# An antibody Fv against a MIP18 family-like domain

The target, a MIP18 family-like domain-containing protein from Chloroflexota (residues written without a prefix): MSIENAIADLTSRIQGASPDAVIRIKQRNSEEATIRVYAPADHESTIKEIVQPITLSLLTENDLDVQVLVYDIATSLPPEE

The starting Fv (heavy chain H:, light chain L:, each numbered sequentially): VH: EVQLVESGGGVVQPGGSLRLSCAASGFTFSDYFMHWVRQAPGKGLEWVSVIGLTSGYSYYADSVKGRFSISRDDSKNSLYLQMNSLRTEDTALYYCAKQEVTFDSEDWKFHYWLDVWGQGTTVTVSS VL: QSVLTQPPSASGTPGQRVTISCSGSSSNIGYSGANWYQQLPGTAPKLLIYSNNKRPSGVPDRFSGSKSGTSASLAISGLQSEDEADYYCAAYVRGNIWVFGGGTKLTVL

A model of the two together, with the target as the first chain:
């Protein structure tokens, strides 16, 4: 599993759970990345429930460290791209 | 070496159903997003659907939402398209395709494309 | 749904350079760039250009692509009779969907 395919998978799931979420990705190298998700506060628990088992499996089974951080879009400004 | 082979096309009446299959080989099928793309006779390419990795989300073109269902079986290296409530405008050659992705360090964005296509299976919806 | 606009036809003579435009939006080409497919008569589409301007192995270097803002362009230099085909631009659209251009029928005169 490449980190790019893993990020595409996580991004797709997050957008399915929160269609209007703003997603910012920083890939540090071929094995490490951070996904910042800016979404309505009431979507946070659903997003975390969906992604947590996947990010754990990526780390333990594929040696990929992909962190998903969720922010309330009403109180946090997404960074400029 | 990387191959996609579609099957299950045929002739059906409007309101009927068909299930298309796509057999994959030569790559780790479970690592890749998979697509259906169709082409009506004498017309251009129309994207139909995408499925993400196992238990992942699926997305559809507006023209097929609620009628078509994409699925995958990673143990069989197979992609499926269940087509219900078929209409004459669904008549087309149906291709499956494999998605690729890269992070482009020059623009700092993810780029996506369909790197391998099958030869297609024909669906004809006529009364 | 998002639309990519291509000219319906293009033509050139052997040895010339032809360009095919593809006009999109910030939600598609502006978001994730463009990719191009060649479809020879009676065959499946084949990837020609990915990531705006990159060629897969086996595609001659006379095929080139570019992007400017929300628009993309395919250029074919040294035009040959076997280049007579349909050409499609495509893009990933923000929100996990895809869109194709209407296609351009290239005739080699």
């Amino acid at each position: 599993m490449s980190i790019e395919n893993a990020i595409a998978d996580l991004t797709s799931r997050i957008q399915g759970a929160s269609p209007d979420a703003v997603i910012r990705i920083k890939q540090r190298n071929s094995e490490e990345a951070t996904i910042r998700v800016y979404a309505p506060a009431d979507h946070e628990s659903t997003i975390k429930e969906i992604v947590q088992p996947i990010t754990l499996s990526l780390l333990t089974e594929n040696d990929l460290d992909v962190q998903v951080l969720v922010y309330d879009i009403a109180t946090s400004l997404p960074p400029e791209e | 070496e990387v191959q996609l082979v579609e099957s299950g096309g045929g002739v059906v009446q409007p309101g009927g159903s068909l299930r298309l299959s796509c057999a994959a080989s030569g790559f780790t099928f479970s690592d890749y997003f998979m697509h259906w793309v169709r082409q009506a006779p004498g017309k251009g390419l129309e994207w139909v659907s995408v499925i993400g990795l196992t238990s992942g989300y699926s997305y559809y073109a507006d023209s097929v939402k609620g009628r078509f269902s994409i699925s995958r079986d990673d143990s069989k290296n197979s992609l499926y398209l269940q087509m219900n409530s078929l209409r004459t405008e669904d008549t087309a050659l149906y291709y499956c395709a494999k998605q690729e992705v890269t992070f482009d360090s020059e623009d700092w964005k993810f780029h996506y494309w369909l790197d391998v296509w099958g030869q297609g299976t024909t669906v004809t919806v006529s009364s | 749904q998002s639309v990519l606009t291509q000219p319906p036809s293009a033509s050139g003579t052997p040895g010339q350079r032809v360009t095919i435009s593809c006009s999109g939006s910030s939600s598609n080409i502006g978001y994730s760039g463009a990719n191009w497919y060649q479809q020879l008569p009676g065959t499946a589409p084949k990837l020609l250009i990915y990531s705006n301007n990159k060629r897969p192995s086996g595609v001659p270097d006379r095929f080139s692509g570019s992007k400017s803002g929300t628009s993309a362009s395919l250029a074919i230099s040294g035009l040959q009779s076997e280049d007579e085909a349909d050409y499609y631009c495509a893009a990933y659209v923000r929100g996990n969907i895809w869109v194709f251009g209407g296609g351009t029928k290239l005739t080699v005169l």

Every structure and every statement about binding here came from computed predictions, not from measurement.

Round 1. With the swaps H:F33I in CDR-H1 and H:F110L in CDR-H3, the design was predicted to bind much more tightly and became the running best. H:F33 had rested against A8, D9 and S12 on the target's helix, and isoleucine kept A8 and D9. H:F110 had met E4, I7 and I25, whereas leucine left the charged E4 and lay against I7, A8, T11 and I25, a largely nonpolar patch between helix and strand. Compact aliphatic side chains may have fitted better than rigid rings, though neither swap could be credited alone.

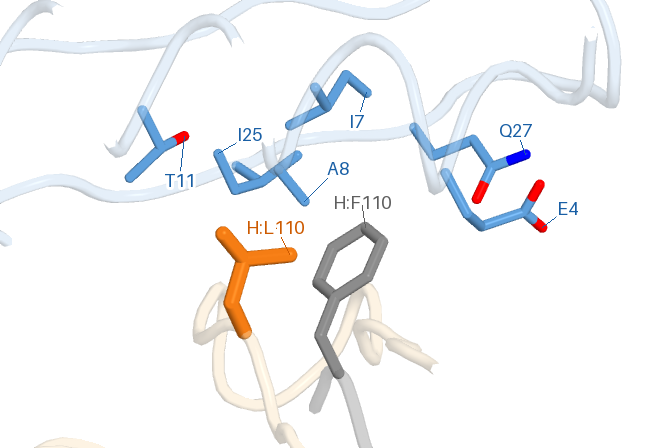
H:F110L beside E4, I7, A8, T11, I25 and Q27, with the old side chain gray, the new one orange and target residues blue. The close-ups each come from a single predicted structure, whose polar contacts are dashed; a bond that most other predictions lack is treated as absent in the text.

Round 2. H:D107T in CDR-H3 and L:V93E in CDR-L3 led to tighter predicted binding, and both were carried forward. H:D107 had only grazed R24 and E81, and threonine grazed R24; L:93 had no lasting contact in either form. Nearby, H:W108 gained contact with I25 and H:K109 with R24. Removing a negative charge near E81 may have helped the loop settle against the strand, but the swaps' own contacts explained little.

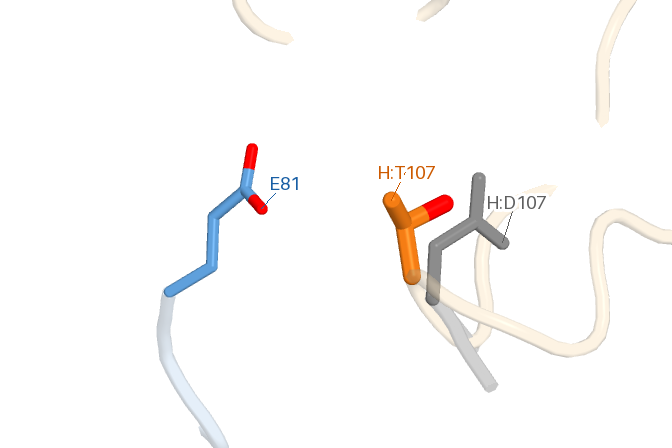
H:D107T with the target's E81.

Round 3. H:S105E left predicted binding about the same. Neither serine nor glutamate at this CDR-H3 position held any contact with the target, so the added charge apparently had no partner to attract or repel. The running best kept its serine.

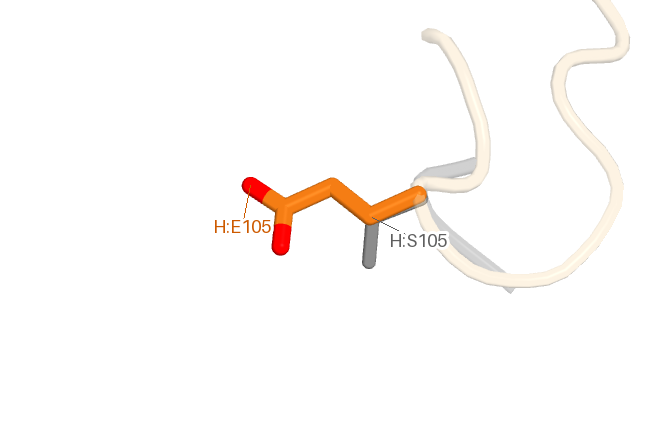
H:S105E, with no target residue close enough to draw.

Round 4. The CDR-H1 pair H:D31G and H:Y32Q was predicted to bind more weakly and was set aside. Glycine kept the backbone hydrogen bond to N5 but had no side chain to replace the aspartate's contact with M1. Position H:32 merely brushed N5 before and after. The lost M1 contact, or the extra flexibility of glycine, could have been the cost.

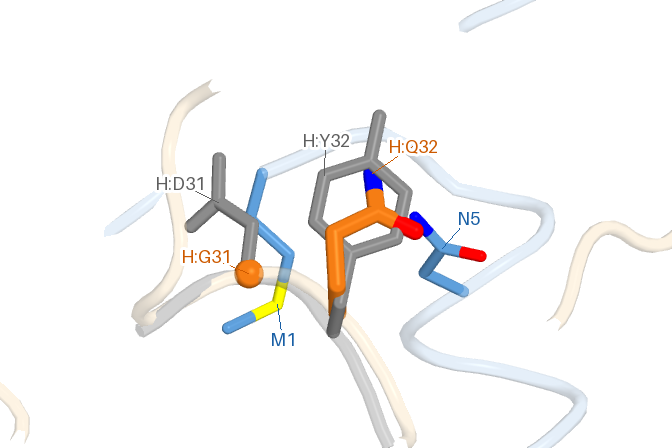
H:D31G and H:Y32Q beside M1 and N5.

Round 5. H:D31L alone made predicted binding much weaker, and the aspartate stayed. Leucine preserved both the contact with M1 and the backbone hydrogen bond to N5, so the contacts did not explain the drop. One possibility was that this spot, by the start of the target chain, suited a small polar group better than a hydrophobic one.

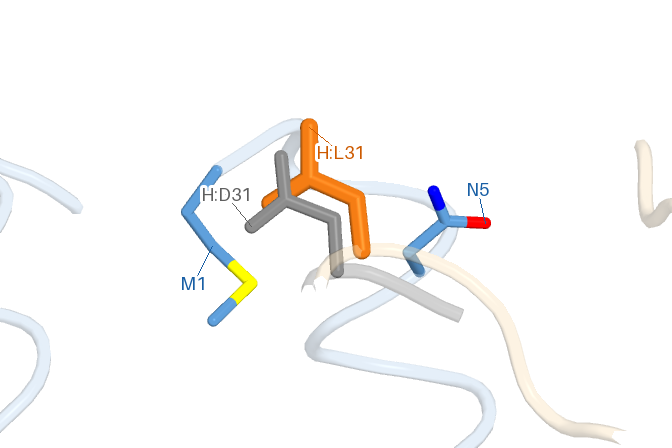
H:D31L beside M1 and N5.

Round 6. Combining H:Y59E in CDR-H2 with L:R94Q in CDR-L3 gave a design predicted to bind more weakly, which was not kept. H:Y59 had hydrogen-bonded to the backbone of S12 and lain against G16, while glutamate reached neither. L:R94 had stretched along D20, A21 and V22, and glutamine offered only a hydrogen bond to the A21 backbone. Both swaps gave up surface contact, and the second also removed a positive charge near the acidic D20, so either could have mattered.

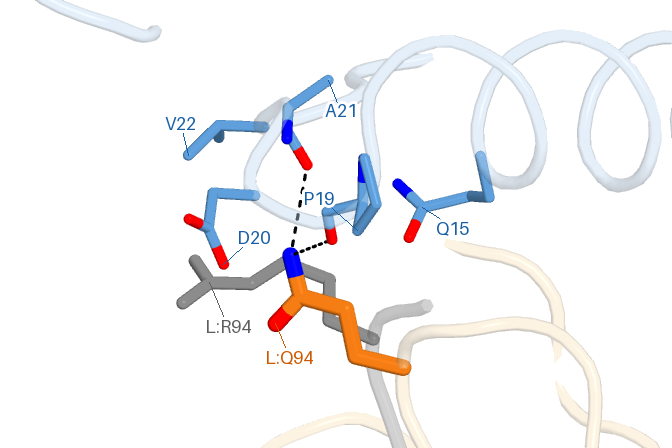
L:R94Q with Q15, P19, D20, A21 and V22.

Round 7. H:L53P in CDR-H2 and H:K109T in CDR-H3 weakened predicted binding and were dropped. H:L53 had touched M1 and D9 and made backbone hydrogen bonds to D9 and R13. Proline, which lacks an amide hydrogen and restricts the backbone, retained only the contact with D9. Threonine stayed against R24 and removed the lysine's positive charge from beside that arginine, but any relief seemed to be outweighed by the disruption of CDR-H2.

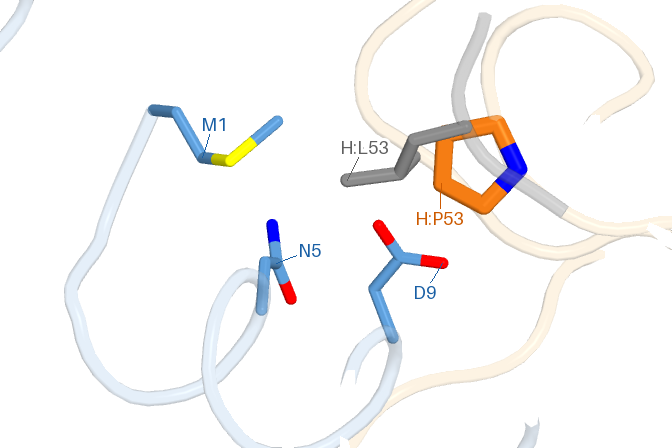
H:L53P beside M1, N5 and D9.

Round 8. After H:T107D, a return to the original residue, and L:Y92R in CDR-L3, the design was predicted to bind more weakly, so the running best stood. Aspartate lost the threonine's faint contact with R24. L:Y92 had both lain against Q15 and hydrogen-bonded to it; arginine hydrogen-bonded to Q15 and S12 but lost the close packing. H:Y59 also let go of S12 and G16. A new hydrogen bond thus did not guarantee a better interface.

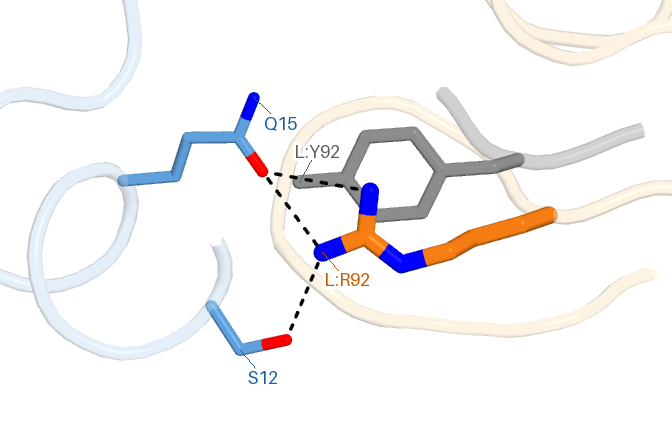
L:Y92R with S12 and Q15.

Round 9. H:D31F was predicted to bind more weakly and was discarded. Like leucine in round 5, phenylalanine kept the M1 contact and the backbone hydrogen bond to N5, although the penalty was smaller. The local contacts again offered no explanation, but a second hydrophobic replacement supported the inference that H:31 preferred a polar side chain.

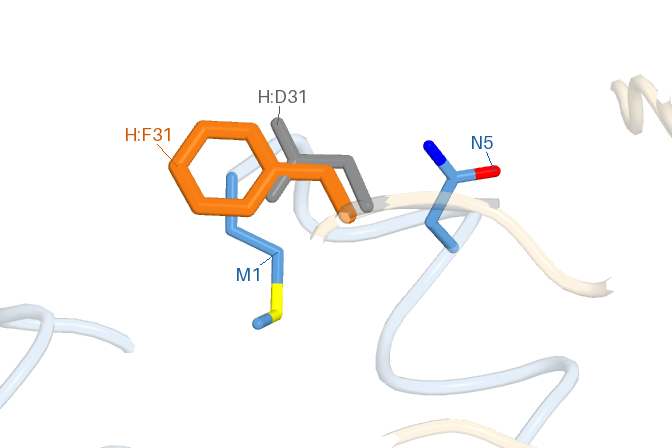
H:D31F beside M1 and N5.

Round 10. With H:I33D, predicted binding became much weaker, and the isoleucine was retained. It had sat against A8 and D9, whereas aspartate only skimmed S12. The neighboring CDR-H2 suffered too, as H:L53 and H:Y57 lost their hydrogen bonds to D9. A carboxylate here probably both repelled D9 and left the methyl group of A8 without a nonpolar partner.

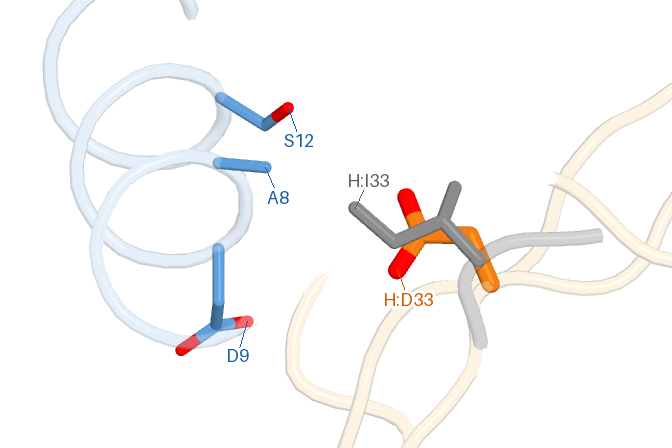
H:I33D with A8, D9 and S12.

Round 11. H:F103V in CDR-H3 was predicted to bind more tightly and became the new running best. Valine touched the same strand residues as phenylalanine, I25 and Q27, and the changes appeared elsewhere. H:K109 reached E81, H:L110 rested against A8, and the backbone of L:G95 hydrogen-bonded to Q15, although L:Y31, L:Y92 and L:R94 each gave up a contact. The smaller side chain may have let the loop seat more comfortably.

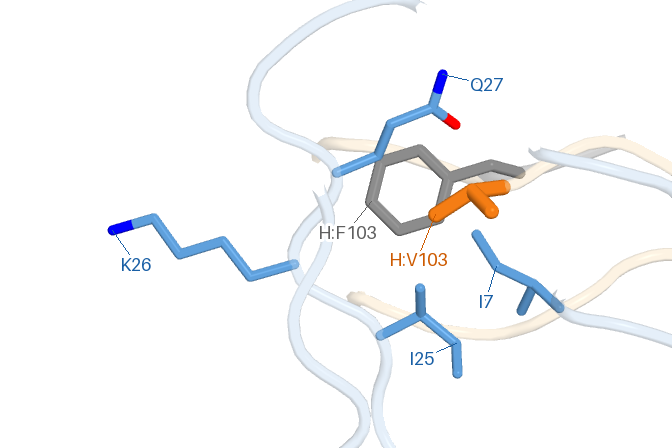
H:F103V beside I7, I25, K26 and Q27.

Round 12. Weaker binding was predicted for H:L110H, which was not carried forward. Leucine had lain against I7, A8 and T11 on the helix, while histidine shifted to I23 and I25 on the strand. H:Y112 picked up A8 and T11, but H:I33 lost D9 and H:V103 lost Q27. A flat, polar ring appeared to fit this nonpolar patch less well than leucine.

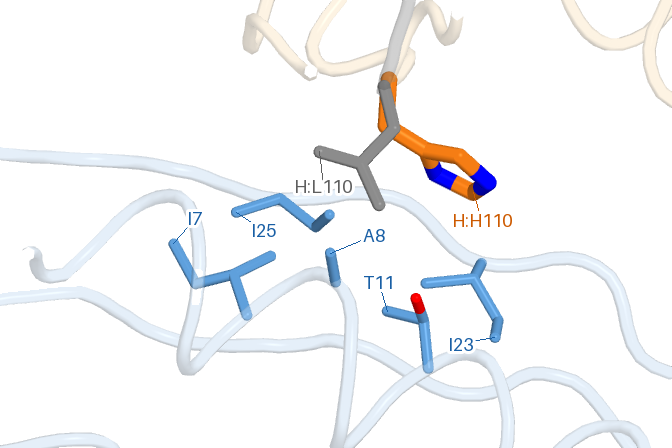
H:L110H among I7, A8, T11, I23 and I25.

Round 13. H:G56T in CDR-H2 together with L:Y31F in CDR-L1 was predicted to bind more weakly, and neither was kept. Threonine turned a glancing contact with R13 into a hydrogen bond. L:Y31 had rested against V22 and hydrogen-bonded to the I23 backbone; phenylalanine, lacking the hydroxyl, met Q15 instead. Losing that hold on the strand was a plausible cause, though replacing a loop glycine might also have strained CDR-H2.

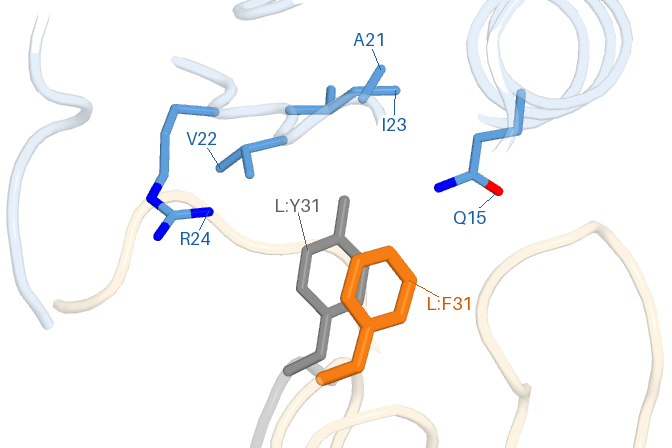
L:Y31F with Q15, A21, V22, I23 and R24.

Round 14. The swaps H:G52S in CDR-H2 and L:Y92R produced much weaker predicted binding and were rejected. Arginine kept the tyrosine's hydrogen bond to Q15, and serine brushed R13 as well as D9. Around them, H:Y57 lost its hold on D9 and L:Y31 its hydrogen bond to I23. Serine may have crowded CDR-H2, but L:Y92R had also figured in the weaker prediction of round 8, so the blame could not be assigned.

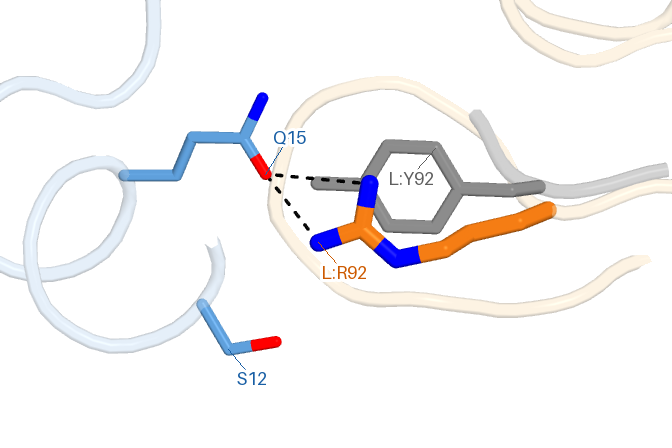
L:Y92R beside S12 and Q15.

Round 15. H:D31N with H:Y57D in CDR-H2 made little difference to predicted binding, and the running best remained. Asparagine reproduced the aspartate's contacts with M1 and N5, consistent with a preference for small polar residues. H:Y57 had hydrogen-bonded to D9 and S12 and lain against them and R13, and aspartate lost all of this. New backbone hydrogen bonds from H:T54 and H:S55 to R13 may have compensated, although H:L53 lost its own. A well-connected residue was therefore not necessarily indispensable.

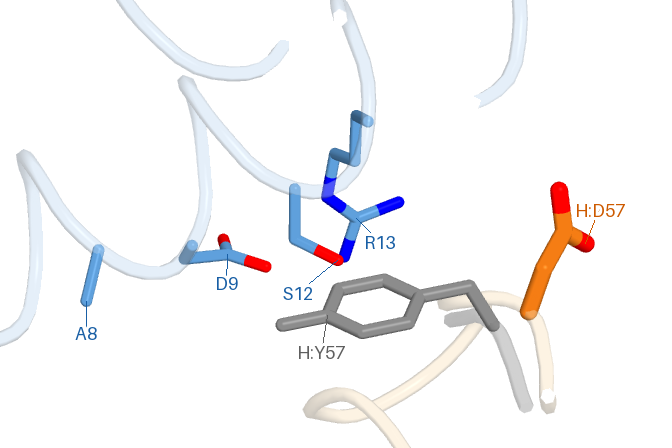
H:Y57D with A8, D9, S12 and R13.

Round 16. With H:Y32F and H:V103I, the design was predicted to bind about as tightly as before and was not adopted. Phenylalanine lay against N5 as tyrosine had, and isoleucine met I25 and Q27 as valine had. These conservative swaps suggested that the H:32 hydroxyl was unnecessary and that H:103 had room for a slightly larger aliphatic residue.

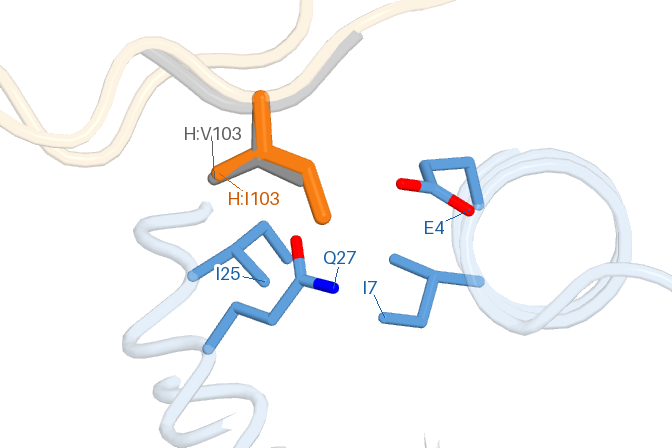
H:V103I beside E4, I7, I25 and Q27.

Round 17. H:Y32D also left predicted binding essentially unchanged, so the tyrosine stayed. Aspartate exchanged the ring's contact with N5 for a hydrogen bond to the same residue. Since an asparagine can either lie against a ring or donate a hydrogen bond, H:32 seemed able to serve it in different ways.

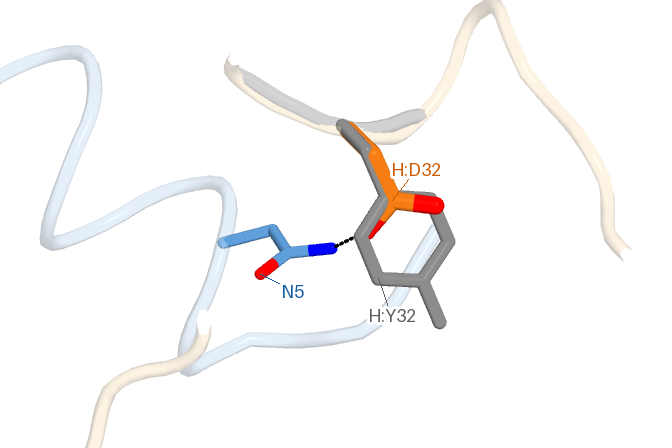
H:Y32D with N5.

Round 18. H:V103T and H:L110S were together predicted to bind more weakly and were set aside. Threonine kept I25 but lost Q27. Serine gave up the leucine's contacts with I7, A8 and T11 and only grazed I25. Both swaps put hydroxyl groups near a nonpolar surface, and the larger loss of contact at H:110 made it the likelier cause, in keeping with round 12.

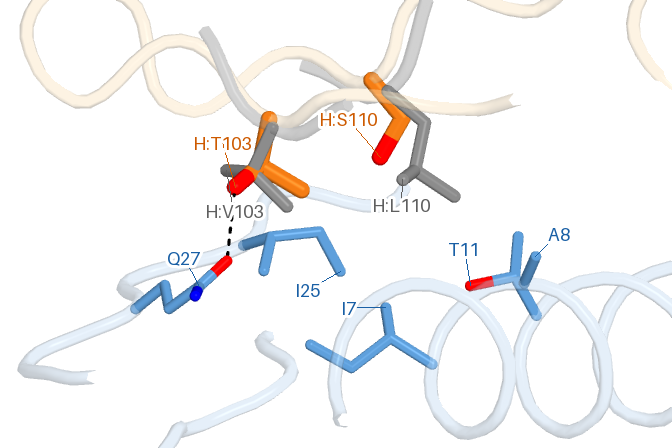
H:V103T and H:L110S with I7, A8, T11, I25 and Q27.

The best design overall came from round 11. It carried H:F33I, H:F103V, H:D107T, H:F110L and L:V93E, and was predicted to bind much more tightly than the start, with a confidently modelled interface.

Its sequence was: VH: EVQLVESGGGVVQPGGSLRLSCAASGFTFSDYIMHWVRQAPGKGLEWVSVIGLTSGYSYYADSVKGRFSISRDDSKNSLYLQMNSLRTEDTALYYCAKQEVTVDSETWKLHYWLDVWGQGTTVTVSS VL: QSVLTQPPSASGTPGQRVTISCSGSSSNIGYSGANWYQQLPGTAPKLLIYSNNKRPSGVPDRFSGSKSGTSASLAISGLQSEDEADYYCAAYERGNIWVFGGGTKLTVL

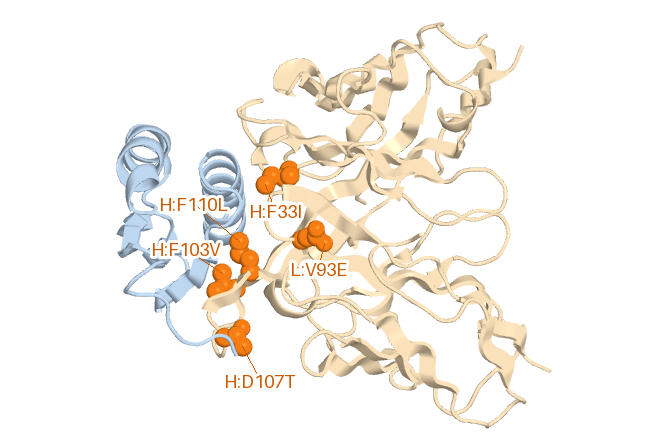
The final complex, with the target pale blue, the binder pale orange and the side chains that differ from the start as orange spheres.

Against this target, the predictions favored compact aliphatic side chains on the helix and adjoining strand: isoleucine at H:33 against A8 and D9, leucine at H:110 against I7, A8 and T11, and valine or isoleucine at H:103 against I25 and Q27. They also favored a small polar residue at H:31, beside M1 and N5.

In the final model, H:W108 lay along R24, I25 and K26 and paired with the I25 backbone, although it was never varied. Hydrogen bonds came from H:L53 to D9 and R13, H:Y59 to S12, L:Y31 to I23, and L:Y92 to Q15. The predictions leaned toward keeping these four residues, along with L:R94, H:T107 and the glycines at H:52 and H:56, but all were changed only in pairs. H:32 and H:105 appeared tolerant, as did H:57 in one paired swap.

The clearest things to avoid, by these predictions, were a negative charge at H:33 facing D9, a bulky hydrophobic residue at H:31, a polar residue at H:110, and a return to phenylalanine at H:103.